Student: The target is a helix-turn-helix transcriptional regulator from Actinocrinis: MSSSADDSGSREGAAAHRLGAALRLRRLEMGLSQRQLARLIGLSAHSNLGDYERGQRIPPGDIVVACEQLLSVEPDYLQALRREALSERARRLCSIYDTAARPAIRRSPD

The starting binder is a nanobody: QVQLVESGGGLVQPGRSLRLSCAASGYTGRIYYAAWYRQAPGKQRELVASIIVDGSTEYADSVKGRFTISRDNGKNTVYLQMNSLKPEDTAVYYCNVQLNKYWGQGTQVTVSS

Computed backbone of the complex, before any changes:
Amino acid sequence: MSSSADDSGSREGAAAHRLGAALRLRRLEMGLSQRQLARLIGLSAHSNLGDYERGQRIPPGDIVVACEQLLSVEPDYLQALRREALSERARRLCSIYDTAARPAIRRSPD
Amino acid sequence: QVQLVESGGGLVQPGRSLRLSCAASGYTGRIYYAAWYRQAPGKQRELVASIIVDGSTEYADSVKGRFTISRDNGKNTVYLQMNSLKPEDTAVYYCNVQLNKYWGQGTQVTVSS
């Protein structure tokens, strides 16, 4: 049996994938292609929307706000998922620094 | 609470012009999509014109060259300039913002001798 979930080989974790899935679901419920949604929110590189929906990248905050204002979602729903995804990333970066912290001169990530 | 308030409708003679306005009261976000629809008695509501965030517009074939949709930059107001009006333009015109998310109550346009 193949474990071919390599679309999820992103640098991000489960929260980013939940945000991406939510974006995809709401876009599809409105009958929009990725290109159509990108055009409506002013996103010139529509290929980034695919990365966001697969959870491979966390969308910028202004993109998430645009999606919330255009798509039929509860207020703050997507933005809360984004905050969770950013928090998850920060915890990973802190874990990396803690593992290498002995001679660390670099600032902690915020 | 968001309310769309249409204005500018009325009774005019054929060949005249009207300018419809739609103010998005209580809306604090950016308008990514706005449109005007119309519904004549006994007919289905139809898209008249739309405008999206990059400024791109679309028009129903029956109004191309006569109607212009626009919006005030930095304001939450959408306009429809209607030139060379014809009796078949008679309808209730509805403002729509954000892909059916918000609708106005409509403003009557009547074009008649």

Where do they meet?

Tutor: At a mostly helical patch of the target, where hydrophobic Met30, Leu40, Ile41, Ala66 and Leu70 lie alongside polar Arg39, Glu68 and Gln69. All three binder CDR loops reach it. Numbering is sequential along each chain, with no antibody scheme. Every structure and binding outcome here is a computational prediction, and none comes from an assay.

Student: Binder Asp54, in CDR2, only grazes target Arg39. What does p.Asp54Trp do?

Tutor: It is predicted to be strongly deleterious, and no reliable binding pose emerges. Losing a negative charge near the arginine may matter, as may the bulk of tryptophan.

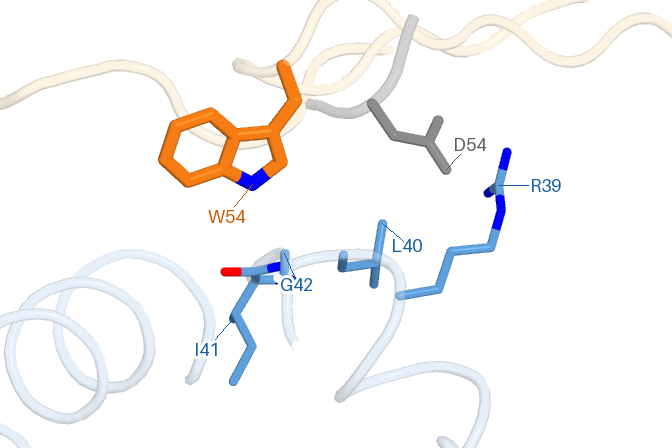
The change p.Asp54Trp near target Arg39, Leu40, Ile41 and Gly42, with the old side chain gray, the new one orange and target residues blue. In every panel, a dashed line is a polar contact in that particular model; the text counts only contacts that most of the models share.

Student: In CDR1, Tyr33 rests against target Leu40. How about p.Tyr33Lys?

Tutor: It ranks about the same, so tyrosine stays. Lysine also lies against Leu40, probably using its long carbon stem in place of the ring.

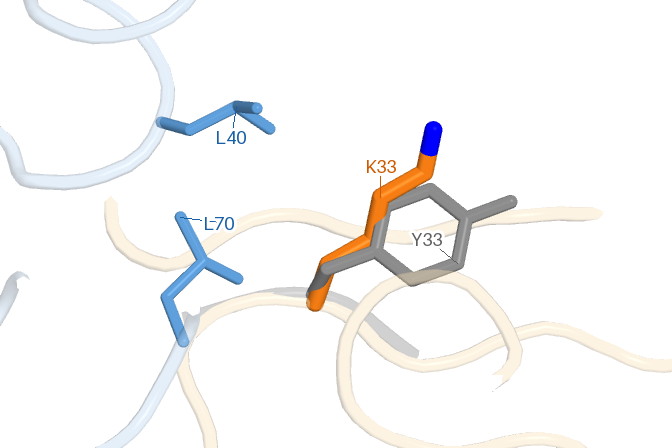
The change p.Tyr33Lys with target Leu40 and Leu70.

Student: And p.Tyr33Asp, at that same contact?

Tutor: Predicted binding is far weaker, and the binder cannot be placed with confidence. Aspartate is probably too short to cover the leucine, and would bring its charge close to a greasy surface.

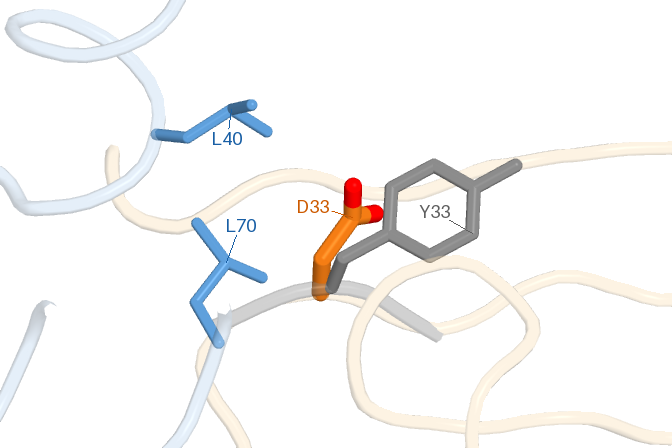
The change p.Tyr33Asp, laid onto the earlier pose, with target Leu40 and Leu70.

Student: Gln98 in CDR3 touches target Leu70. What happens with p.Gln98Phe?

Tutor: A large predicted loss, with no dependable pose. A leucine neighbor might seem to invite an aromatic ring, but the position may lack room or need a polar group.

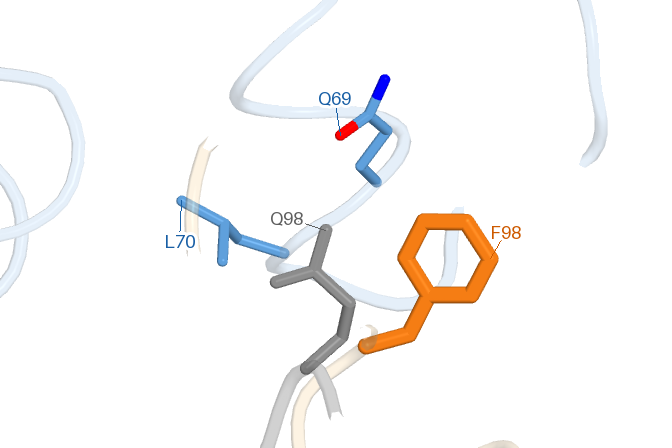
The change p.Gln98Phe with target Gln69 and Leu70.

Student: Binder Tyr32 contacts target Ile41, Ala66 and Gln69, while binder Ile52 contacts target Arg39 and Leu40. What about p.Tyr32Trp with p.Ile52Leu?

Tutor: The pair ranks far worse, and its placement is uncertain. Both changes keep the general chemistry but alter shape, which may spoil the fit. Neither can be blamed individually.

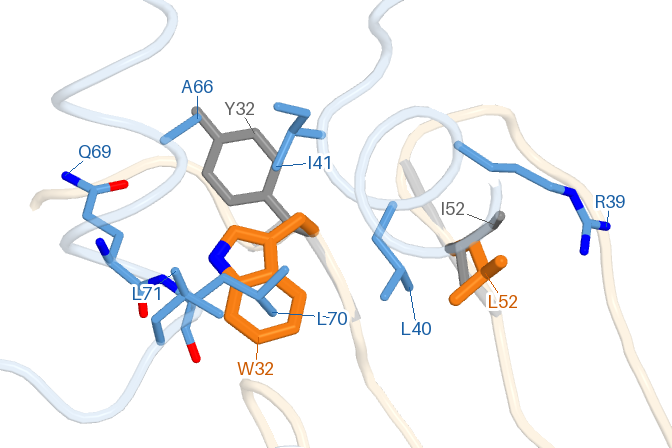
The changes p.Tyr32Trp and p.Ile52Leu, laid onto the earlier pose, with target Arg39, Leu40, Ile41, Ala66 and Gln69.

Student: And p.Tyr32Lys with p.Ile52Thr, at those same positions?

Tutor: This variant is far inferior by the score, and yields no convincing complex. Together the changes remove hydrophobic surface, a plausible cause, though again their effects cannot be separated.

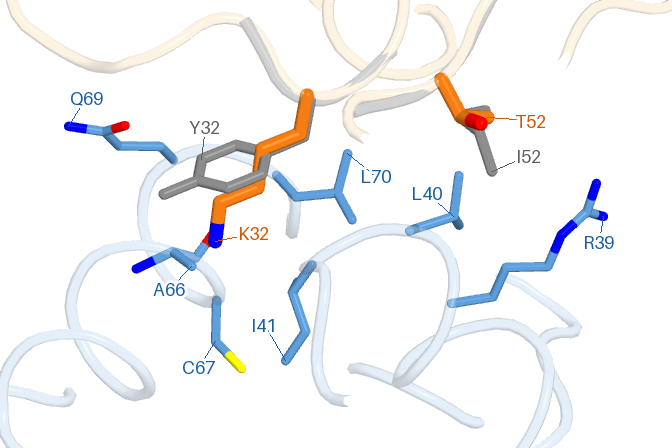
The changes p.Tyr32Lys and p.Ile52Thr, laid onto the earlier pose, with target Arg39, Leu40, Ile41, Ala66 and Gln69.

Student: Gly29 in CDR1 hardly reaches target Gln69. How does p.Gly29His fare?

Tutor: It is predicted to be beneficial, making this the best design so far. Histidine lies against Gln69, probably supplying surface that glycine lacks. Binder Tyr27 now also meets Gln69, and binder Tyr32 reaches target Leu70, although binder Lys101 loses a hydrogen bond to the backbone of target Leu71.

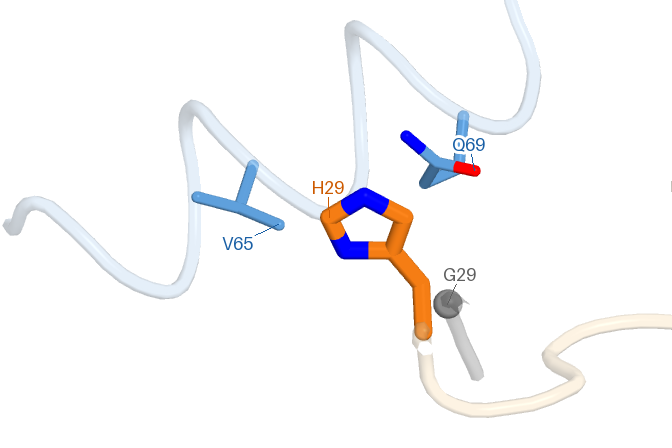
The change p.Gly29His with target Val65 and Gln69.

Student: With His29 carried forward, what does p.Tyr33His do at the contact with target Leu40?

Tutor: It is predicted to be neutral and is not kept. Histidine preserves the contact, which suggests that a smaller polar ring can serve here.

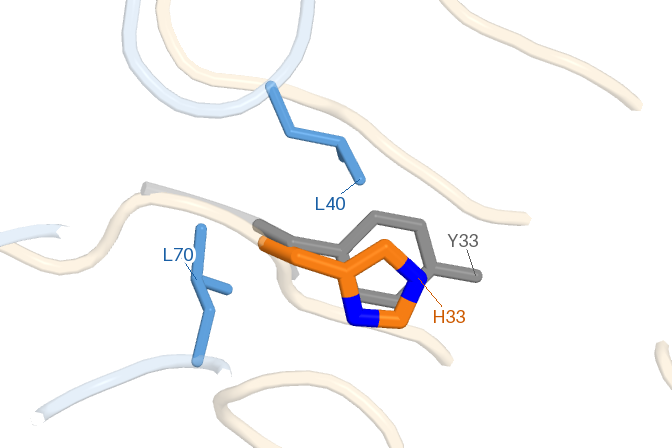
The change p.Tyr33His with target Leu40 and Leu70.

Student: What if that tyrosine becomes aliphatic, with p.Tyr33Leu?

Tutor: The variant ranks far worse and has no trustworthy pose. Hydrophobicity alone seems insufficient. Tyrosine, lysine and histidine all combine a packing surface with a polar group and avoid leucine's forked tip.

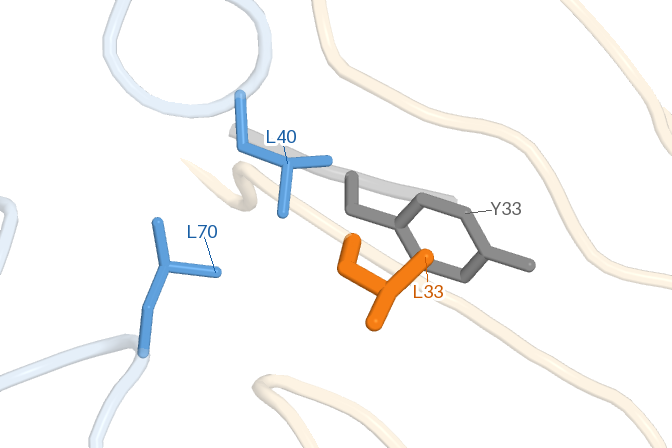
The change p.Tyr33Leu with target Leu40 and Leu70.

Student: In the best design so far, Asp54 forms a salt bridge with target Arg39, and Leu99 in CDR3 nestles against target Met30, Leu40 and Leu70. What about p.Asp54Ile with p.Leu99Phe?

Tutor: Predicted binding is much weaker, with no clear arrangement of the partners. Isoleucine cannot make the salt bridge, and phenylalanine may crowd the hydrophobic patch. Either or both could be responsible.

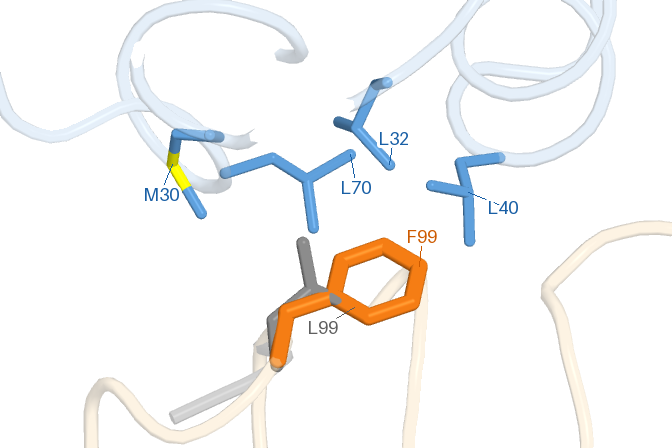
The change p.Leu99Phe, laid onto the earlier pose, with target Met30, Leu32, Leu40 and Leu70.

Student: Binder Gln98 now touches both Gln69 and Leu70 of the target. What does p.Gln98Asn do?

Tutor: It brings a large predicted gain and is carried forward. Asparagine keeps both contacts and adds a hydrogen bond to the Gln69 backbone. Binder Lys101 also settles against Gln69 and regains its bond to the target's Leu71 backbone. Being one carbon shorter probably puts the amide at a better distance for bonding.

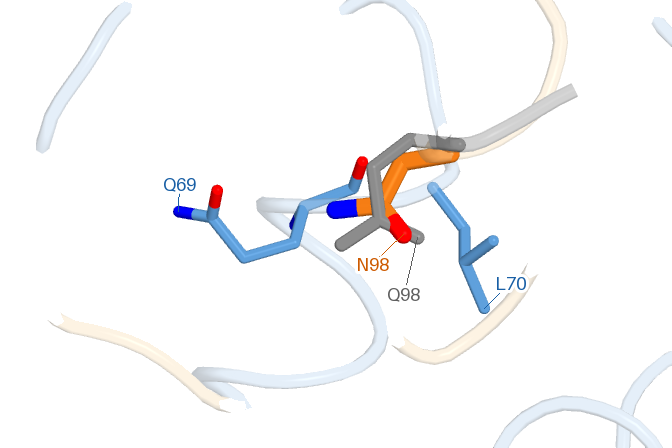
The change p.Gln98Asn with target Gln69 and Leu70.

Student: And replacing that hydrogen-bonding asparagine, with p.Asn98Met?

Tutor: That is predicted to be strongly deleterious, leaving the pose unresolved. Methionine is longer and lacks the amide, consistent with a preference for a compact polar side chain.

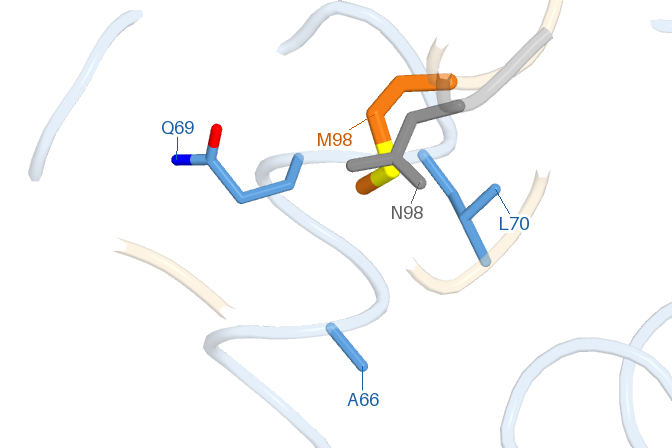
The change p.Asn98Met with target Ala66, Gln69 and Leu70.

Student: Lys101 in CDR3 bonds to the backbone of target Glu68 and Leu71 and leans on target Gln69. How does p.Lys101Asn rank?

Tutor: Far worse, and the binder finds no reliable position. Lysine's long, positively charged arm suits the exposed carbonyl oxygens at a helix end. Asparagine has no charge and probably falls short of them.

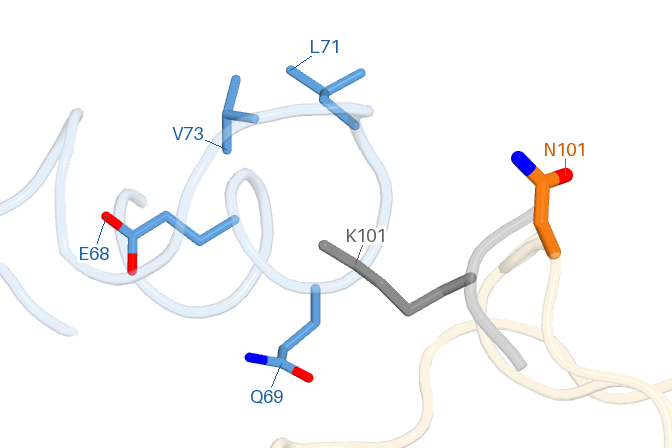
The change p.Lys101Asn, laid onto the earlier pose, with target Glu68, Gln69, Leu71 and Val73.

Student: In CDR2, Ile52 sits on target Arg39 and Leu40, while Val53 skims the target from Arg39 to Gly42. What about p.Ile52Tyr with p.Val53Leu?

Tutor: Predicted binding is stronger, and both changes join the best design so far. Tyr52 keeps the same partners, and Leu53 still makes only glancing contact. Target Arg39 trades its salt bridge with binder Asp54 for one with binder Glu58, and binder Tyr27 loses a hydrogen bond to target Gln69. The broad ring may support the arginine better, but neither change is tested alone.

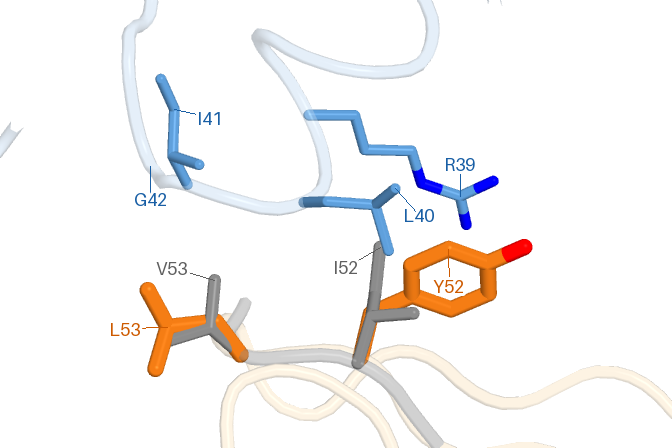
The changes p.Ile52Tyr and p.Val53Leu with target Arg39, Leu40, Ile41 and Gly42.

Student: Ser56, also in CDR2, makes a hydrogen bond to target Arg39. What follows from p.Ser56Gly?

Tutor: The ranking is essentially unchanged, so serine stays. Glycine scarcely contacts Arg39, but the salt bridge from binder Asp54 returns and may compensate for the missing bond.

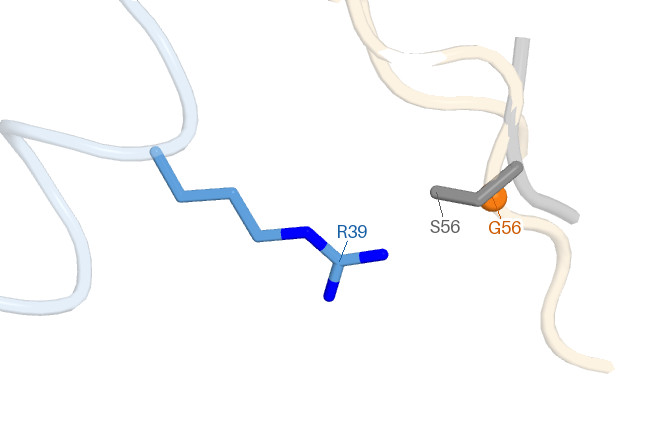
The change p.Ser56Gly with target Arg39.

Student: Binder Leu99 still meets target Met30, Leu40 and Leu70. What does p.Leu99Ile do?

Tutor: It ranks worse. Isoleucine keeps Met30 and Leu40 but loses Leu70, and binder Lys101 loses its bond to the target's Leu71 backbone. Branching nearer the main chain probably fits this patch less well.

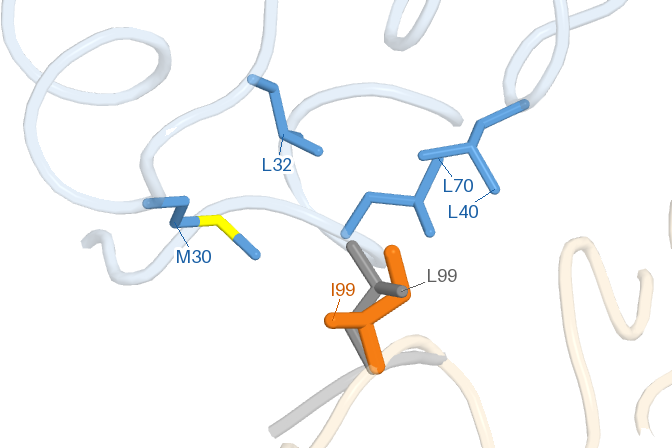
The change p.Leu99Ile with target Met30, Leu32, Leu40 and Leu70.

Student: And p.Lys101Ile, replacing the lysine that bonds to the target backbone at Glu68 and Leu71?

Tutor: A large predicted loss. Isoleucine cannot make those bonds and merely brushes target Ser72. Binder Asn98 also loses hold of target Gln69, and binder Leu99 of target Leu40, suggesting that lysine helps seat the whole loop.

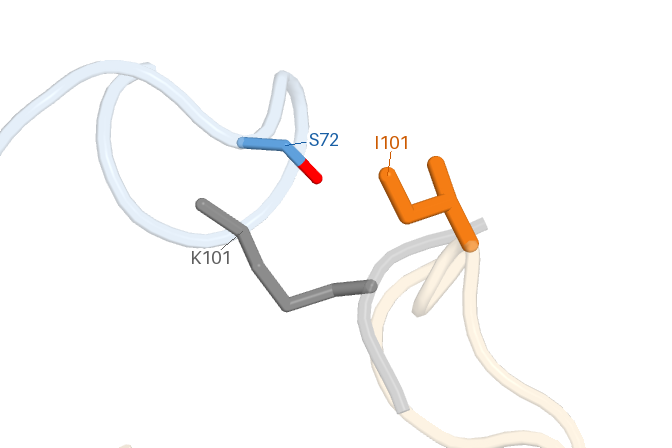
The change p.Lys101Ile, with the old binder laid onto the new pose, beside target Ser72.

Student: Tyr102 in CDR3 has only slight contact with target Gln69. How does p.Tyr102His fare?

Tutor: It is inferior by the score. His102 has no persistent target contact. Binder Tyr27 and His29 gain hydrogen bonds to Gln69, but binder Asn98 loses its bond and packing there, and binder Leu99 leaves target Leu40. Tyrosine's own contact explains little, so it may support the loop indirectly.

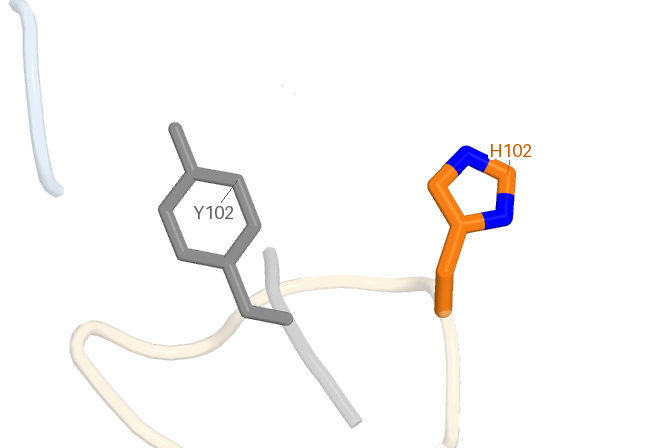
The change p.Tyr102His, with the old binder laid onto the new pose.

Student: Binder Ser56 bonds to target Arg39, and binder Asn98 to the target's Gln69 backbone. What about p.Ser56Val with p.Asn98Leu?

Tutor: Predicted binding is far weaker. Val56 touches Arg39 and Leu98 touches target Gln69 and Leu70, but both hydrogen bonds are gone. Binder Lys101 also shifts its backbone bonding from target Glu68 and Leu71 to Gln69. Earlier variants make position 98 the likelier cause, though this pair cannot prove it.

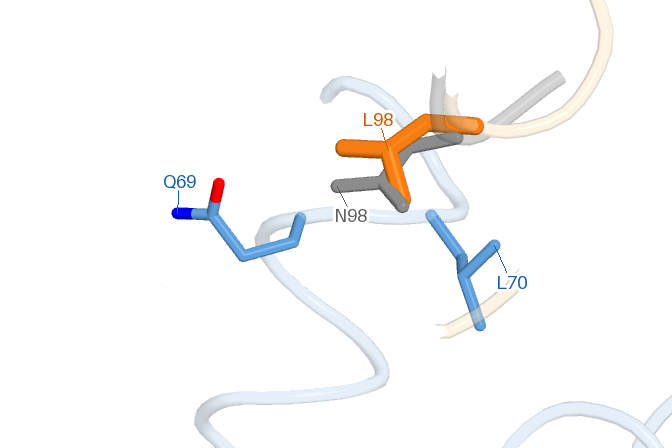
The change p.Asn98Leu with target Gln69 and Leu70.

Student: Which design is best overall?

Tutor: The one carrying p.Gly29His, p.Ile52Tyr, p.Val53Leu and p.Gln98Asn. It ranks far better than the start, and its interface is predicted with confidence. Its sequence is: QVQLVESGGGLVQPGRSLRLSCAASGYTHRIYYAAWYRQAPGKQRELVASIYLDGSTEYADSVKGRFTISRDNGKNTVYLQMNSLKPEDTAVYYCNVNLNKYWGQGTQVTVSS

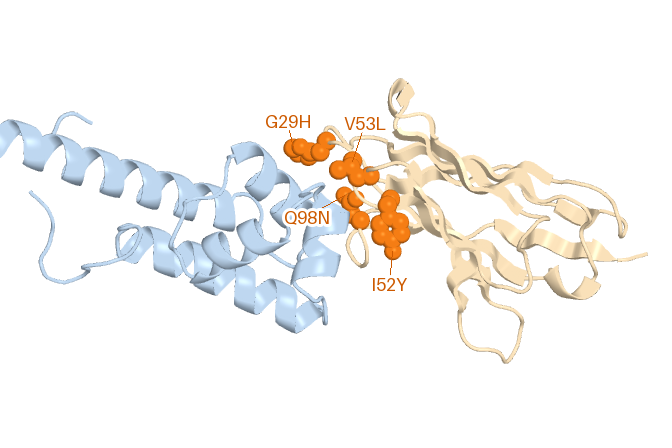
The final complex, with the target pale blue, the binder pale orange and side chains that differ from the start as orange spheres.

Student: So what does this target want from a binder?

Tutor: In CDR3, the predictions favor a short amide, Asn98, and a long cation, Lys101, bonding to the target backbone at Glu68, Gln69 and Leu71. Between them, binder Leu99 covers target Met30, Leu40 and Leu70, while binder Tyr102 seems to give indirect support.

In CDR1, they favor His29 against target Val65 and Gln69, with Tyr32 retained over target Ala66, Gln69 and Leu70. Position 33 accepts tyrosine, histidine or lysine against target Leu40. In CDR2, they favor Tyr52 together with Leu53, and an acidic partner for target Arg39, while the hydrogen bond from binder Ser56 appears replaceable.

They argue against hydrophobic replacements at binder position 98, losing Lys101, isoleucine at 99, histidine at 102, aspartate or leucine at 33, and tryptophan at 54. The predicted preference is for closely fitted packing on the hydrophobic patch, with polar groups of suitable length around its edge.